Side-chain mutations in a minibinder against a Cronobacter Ead/Ea22-like protein

A methionine lay at the heart of the binding site on the target, an Ead/Ea22-like family protein from Cronobacter. Its flexible, nonpolar side chain projected from a largely helical surface rich in leucines. A 66-residue minibinder was modelled against this surface, with its first and third helices meeting over the methionine. Every structure and every effect on binding described here was predicted by computation, not measured.

Target sequence: MNNDELIAAGHELAKCLDNEPLLDIAKLLSKMATQLDVTTAALREKTKQCEQLAAENSALKSSRAVLAENTFEACNAIASAGFSHEAIMRGLYESTGDGNKYPKPITTLVDEAMRKLETPATDAFLREVRAQGVEMFADFCRKKGDVRAYCFFNDAALNAEEFAAELRKGGAA

Starting binder sequence: SSAEMLRRLEEFLEALLENPYEADELYEAFIRMANASGSPAASKARKVGSIAYMLLRRTAEVRALI

Each mutant was made from, and compared with, the best design so far, called the parent. Mutations always refer to the binder.

L13I, in the first helix, was predicted to be neutral. The leucine had rested against target I25, L28 and M32, whereas isoleucine reached only L28. Binder E14 and L16 also lost touch with target L28 and M32, respectively, while binder R63 met target Q35. The starting design apparently tolerated thinner packing here, and it remained the parent.

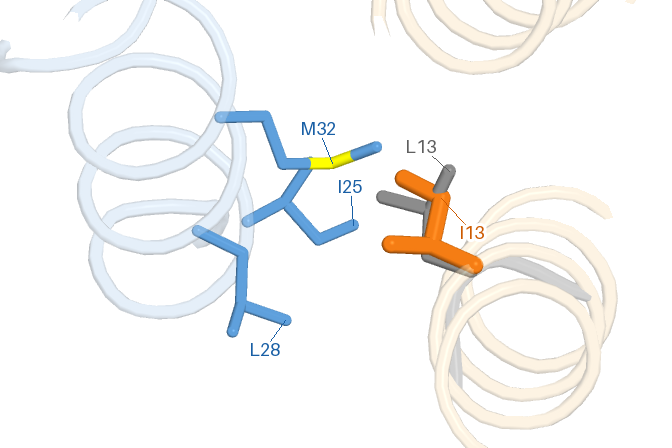
L13I, with the old side chain in gray, the new one in orange, and target I25, L28 and M32 in blue. Only one of the repeated predictions is pictured each time, with dashes for its possible hydrogen bonds; the text goes by what most predictions agree on, which may be fewer bonds.

A52I, in the third helix, was predicted to be strongly deleterious. The alanine's methyl group had sat directly against target M32, and with isoleucine the binder could not be placed reliably on the target. A larger, branched side chain probably did not fit where the two proteins approached so closely.

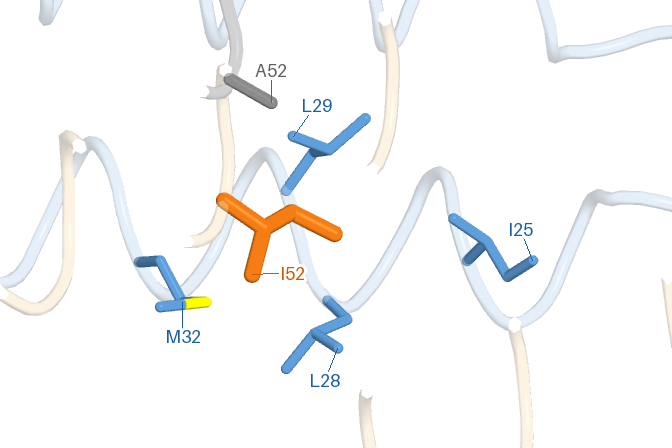
A52I beside target I25, L28, L29 and M32.

For V62L, toward the end of the third helix, the prediction was neutral. Leucine kept the valine's contacts with target T39 and L43 and extended to T40 and M136, while binder T59 gained a hydrogen bond to the backbone of target L36. There seemed to be room for a longer side chain, but the added contact brought no clear advantage, so valine stayed.

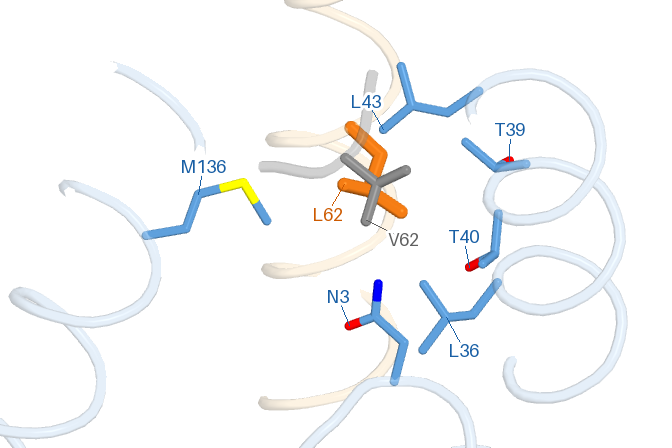
V62L with target T39, T40, L43 and M136, the old binder laid onto the new pose.

A strongly deleterious effect was predicted for R58W. This third-helix arginine had formed hydrogen bonds to target N3 and the backbone of M1, while lying against N3, L6 and L36. The mutant had no dependable bound model. Arginine combines a flexible hydrocarbon stem with a tip rich in hydrogen-bond donors, and a rigid tryptophan ring presumably could not fill both roles.

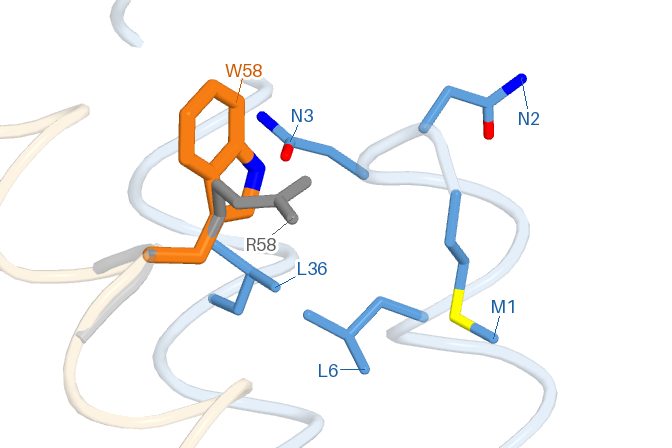
R58W with target M1, N2, N3, L6 and L36, the mutant laid onto the parent's pose.

T59Y, one position along, was predicted to be highly deleterious. Threonine had fitted against target Q35 and T39, but tyrosine left the binder's placement uncertain. Both side chains carry a hydroxyl, so the bulk of the ring, which also holds that hydroxyl much farther out, was a plausible cause.

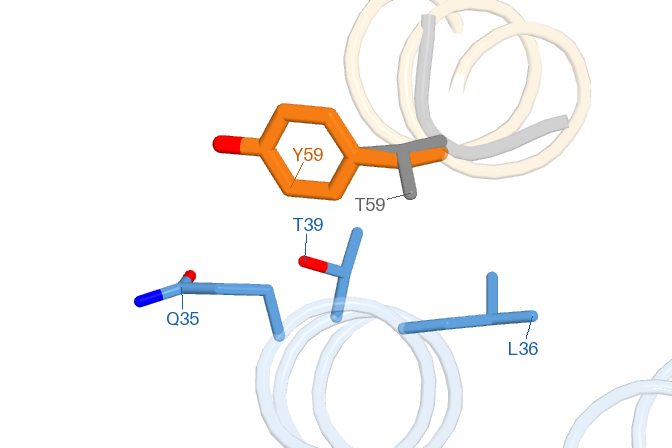
T59Y near target Q35, L36 and T39.

Back in the first helix, L13V was predicted to be neutral. Like isoleucine, valine kept target L28 and gave up I25 and M32, and binder E14 and L16 again lost their contacts. Binder L17 now reached target L28, and binder L56 reached target M32, which may have offset the losses. The parent was unchanged.

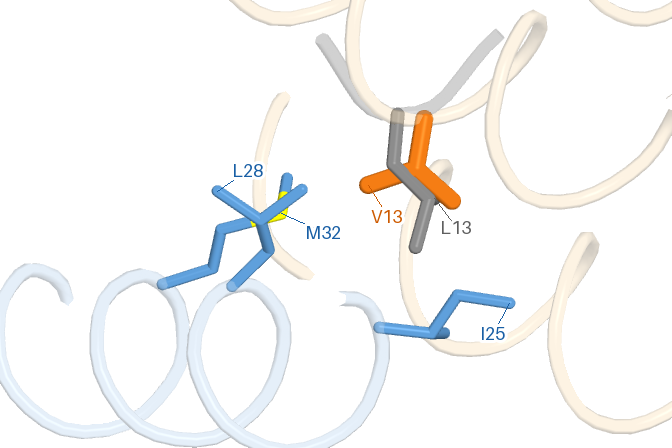
L13V facing target I25, L28 and M32.

The prediction for L55S was strongly deleterious. From the middle of the third helix, the leucine had nestled among target L6, M32, A33 and L36, bridging separate stretches of the target chain. No reliable complex emerged with serine. A short polar side chain would be expected to leave this hydrophobic hollow unfilled and to pay a price for burying its hydroxyl.

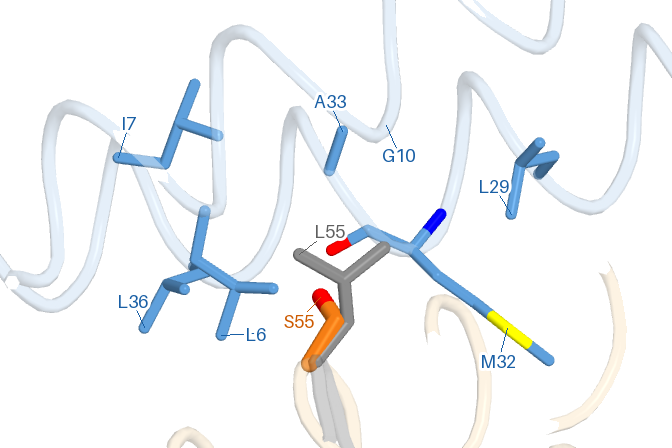
L55S with target L6, M32, A33 and L36, the mutant laid onto the parent's pose.

T59I was predicted to be severely deleterious. The threonine's fit against target Q35 and T39 again gave way to an uncertain binding arrangement. Isoleucine branches like threonine but is larger and lacks the hydroxyl. Taken with the tyrosine mutant, this suggested that the position suited a small polar residue, although size and polarity were not tested separately.

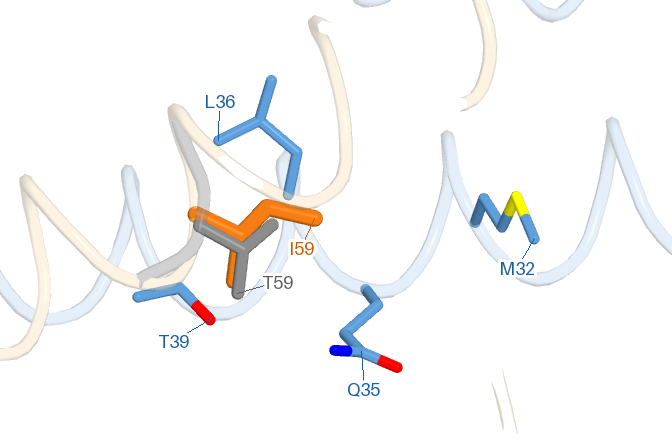
T59I with target M32, Q35, L36 and T39, the mutant laid onto the parent's pose.

L6Y, early in the first helix, was predicted to be beneficial. The leucine had touched only target L22, whereas tyrosine lay against both L22 and I25. Its broad ring probably covered more of this nonpolar patch. This mutant became the parent.

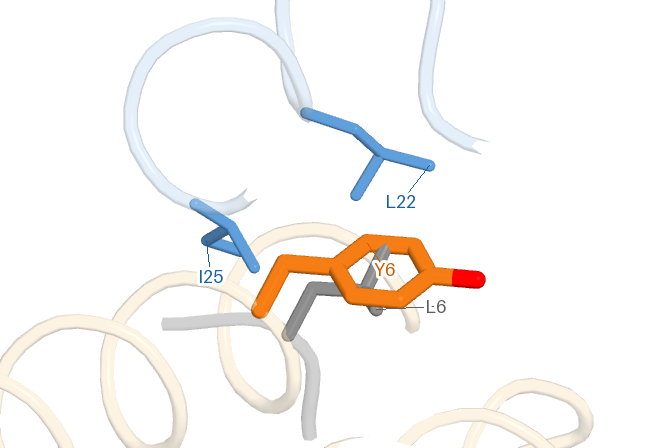
L6Y beside target L22 and I25.

Added to that parent, K44V in the third helix was also predicted to be beneficial. Lysine had only grazed target L17 and L22, and valine merely brushed target L17, so new packing did not explain the gain. Removing a charge from beside these leucines may have helped. The parent now carried L6Y/K44V.

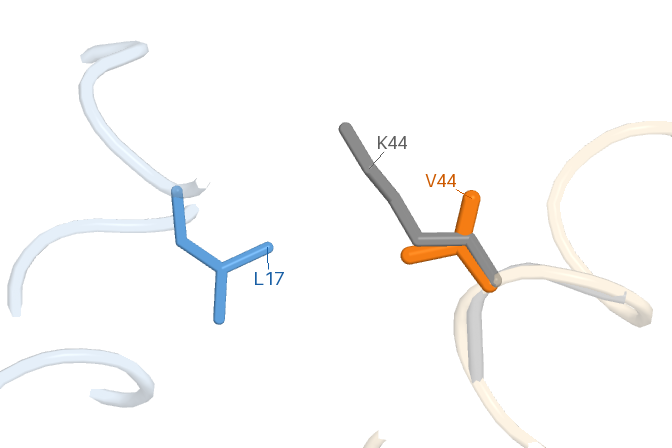
K44V near target L17, the old binder laid onto the new pose.

At the same position, V44L brought a further predicted benefit. Leucine turned the valine's glancing approach to target L17 into real packing, probably because it reaches one carbon farther from the backbone. It also generally suits a helix better than valine does. Although binder Y6 lost its contact with target I25, L6Y/K44L was carried forward as the parent.

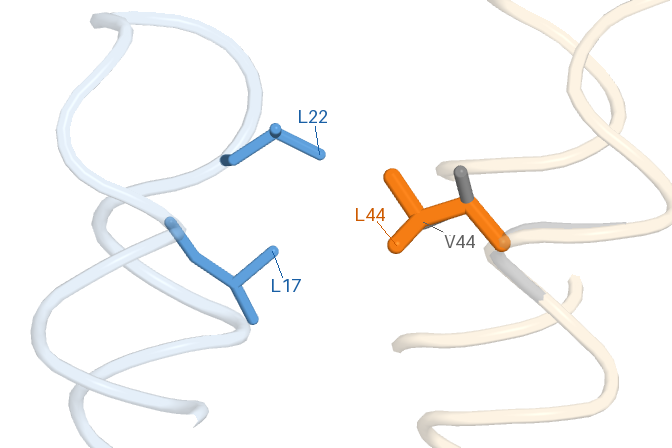
V44L with target L17 and L22, the old binder laid onto the new pose.

A41G was predicted to be neutral. Neither alanine nor glycine at this early third-helix position made lasting contact with the target. Glycine can loosen a helix, but no such cost was apparent, and the mutation was not kept.

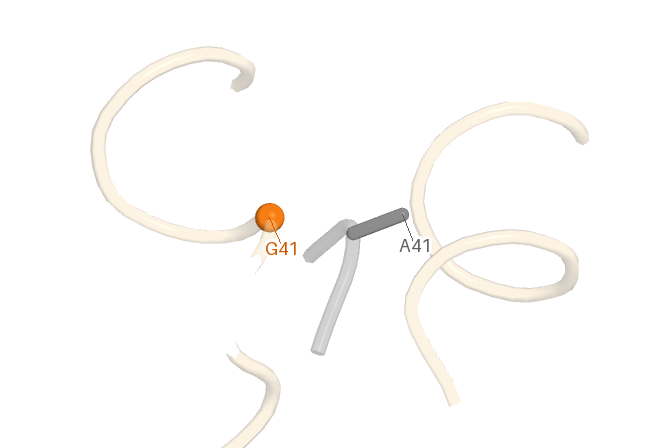
A41G, with no target residue close enough to be drawn.

In the first helix, L17W came out neutral in the prediction. Tryptophan preserved the leucine's contact with target M32 and spread onto K31 and Q35, while binder R63 formed a hydrogen bond to target Q35. However, binder A52 no longer touched M32. The gains and the loss may have cancelled out, and the parent kept its leucine.

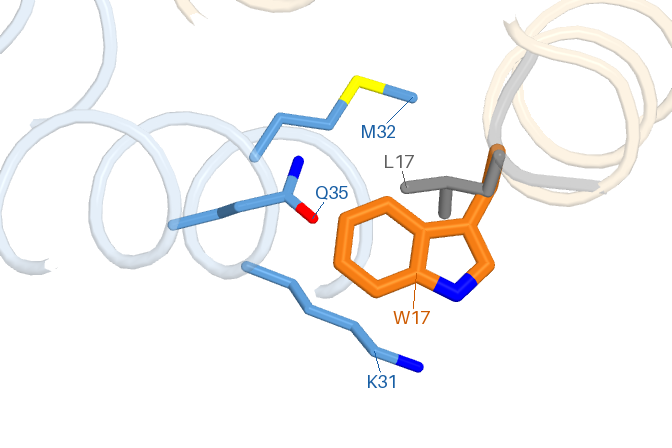
L17W with target K31, M32 and Q35, the old binder laid onto the new pose.

A52M was predicted to be strongly deleterious. Where alanine had met only target M32, methionine also reached L28 and L29, and binder I51 picked up target L6 and L29. The first helix fared differently: binder L13 traded target L28 for I25, and binder E14 and L16 lost target L28 and M32, respectively. As with isoleucine, the likely problem was bulk, here disturbing the neighbouring helix's fit despite the new contacts.

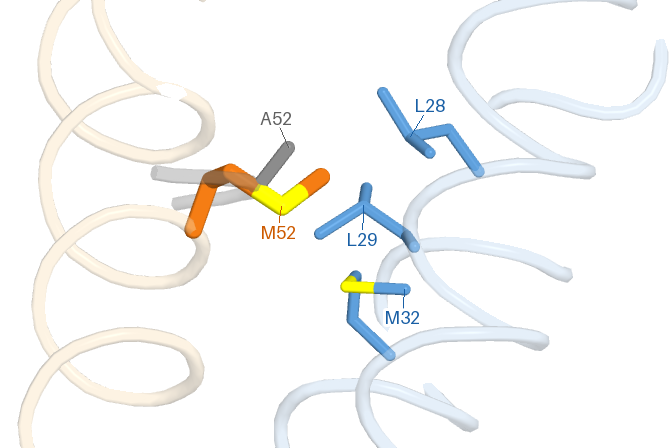
A52M among target L28, L29 and M32.

A neutral effect was predicted for R57K, in the third helix. The swap preserved the positive charge, and neither residue steadily engaged the target, unlike the adjacent binder R58. Binder R63 gained a contact with target Q35, but the parent stayed as it was.

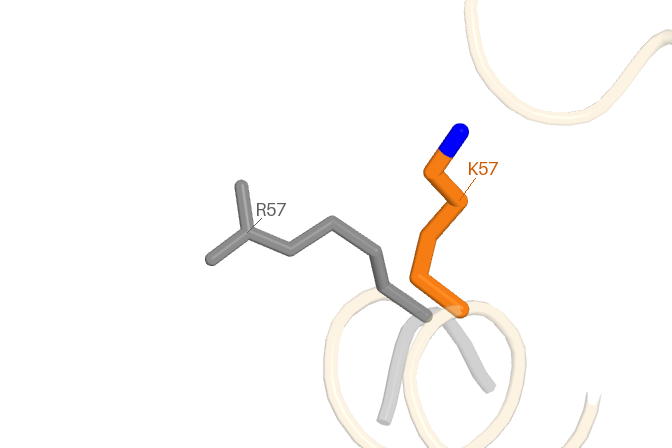
R57K, with no target residue near enough to be shown.

L13V, now made in the L6Y/K44L parent, was predicted to be strongly deleterious. Leucine had touched target L28 and M32, and valine held only L28. Binder E14 and L16 lost their contacts once more, while binder R63 met target Q35. Similar losses had been tolerated in the starting design, so the contacts did not readily explain the difference. A mutation that was neutral in one parent could not be assumed neutral in another.

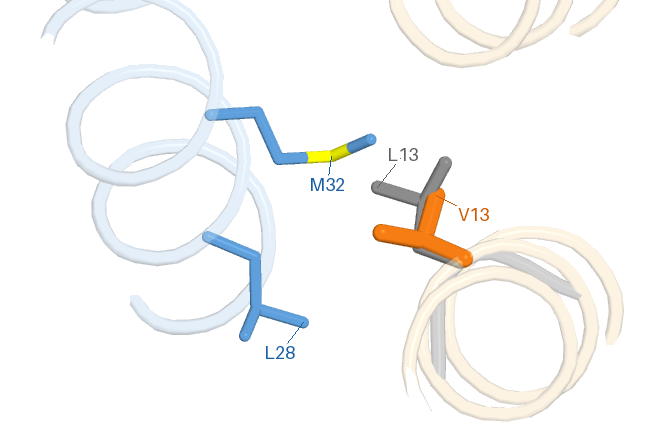
L13V with target L28 and M32, the old binder laid onto the new pose.

The best design overall was L6Y/K44L, which was predicted to be far better than the start and had a confidently modelled interface.

Final binder sequence: SSAEMYRRLEEFLEALLENPYEADELYEAFIRMANASGSPAASLARKVGSIAYMLLRRTAEVRALI

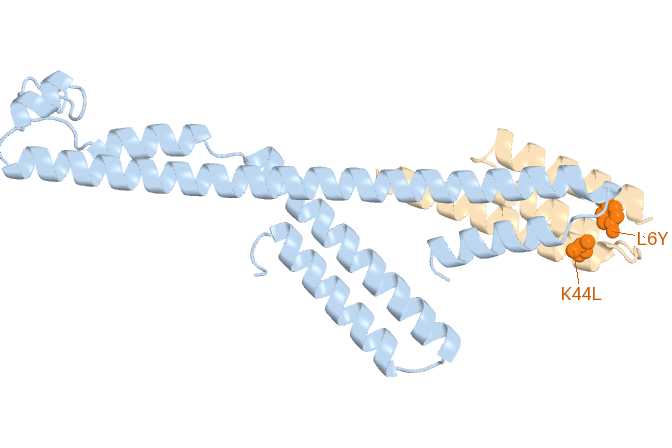
The final complex, with the target in pale blue, the binder in pale orange, and the mutated binder side chains Y6 and L44 as orange spheres.

Overall, the predictions favored a largely hydrophobic face built from two helices around target M32. Binder L13, L16 and L17 approached it from the first helix, and A52 and L55 from the third. Position 55 called for a substantial nonpolar side chain, and leucine was the safest choice at 13. Farther out, the favored residues were tyrosine at binder position 6, against target L22, and leucine at 44, against target L17. Polar chemistry had its own places, with arginine at 58 hydrogen bonding to the start of the target chain and a compact threonine at 59 beside target Q35 and T39.

The predictions argued against enlarging binder A52 or T59, putting a small polar residue at 55, or exchanging R58 for a bulky aromatic. Larger side chains at binder positions 17 and 62 added contacts without a predicted gain. What the models favored for this target was fuller coverage of its outlying leucines, with the close fit around the central methionine left intact.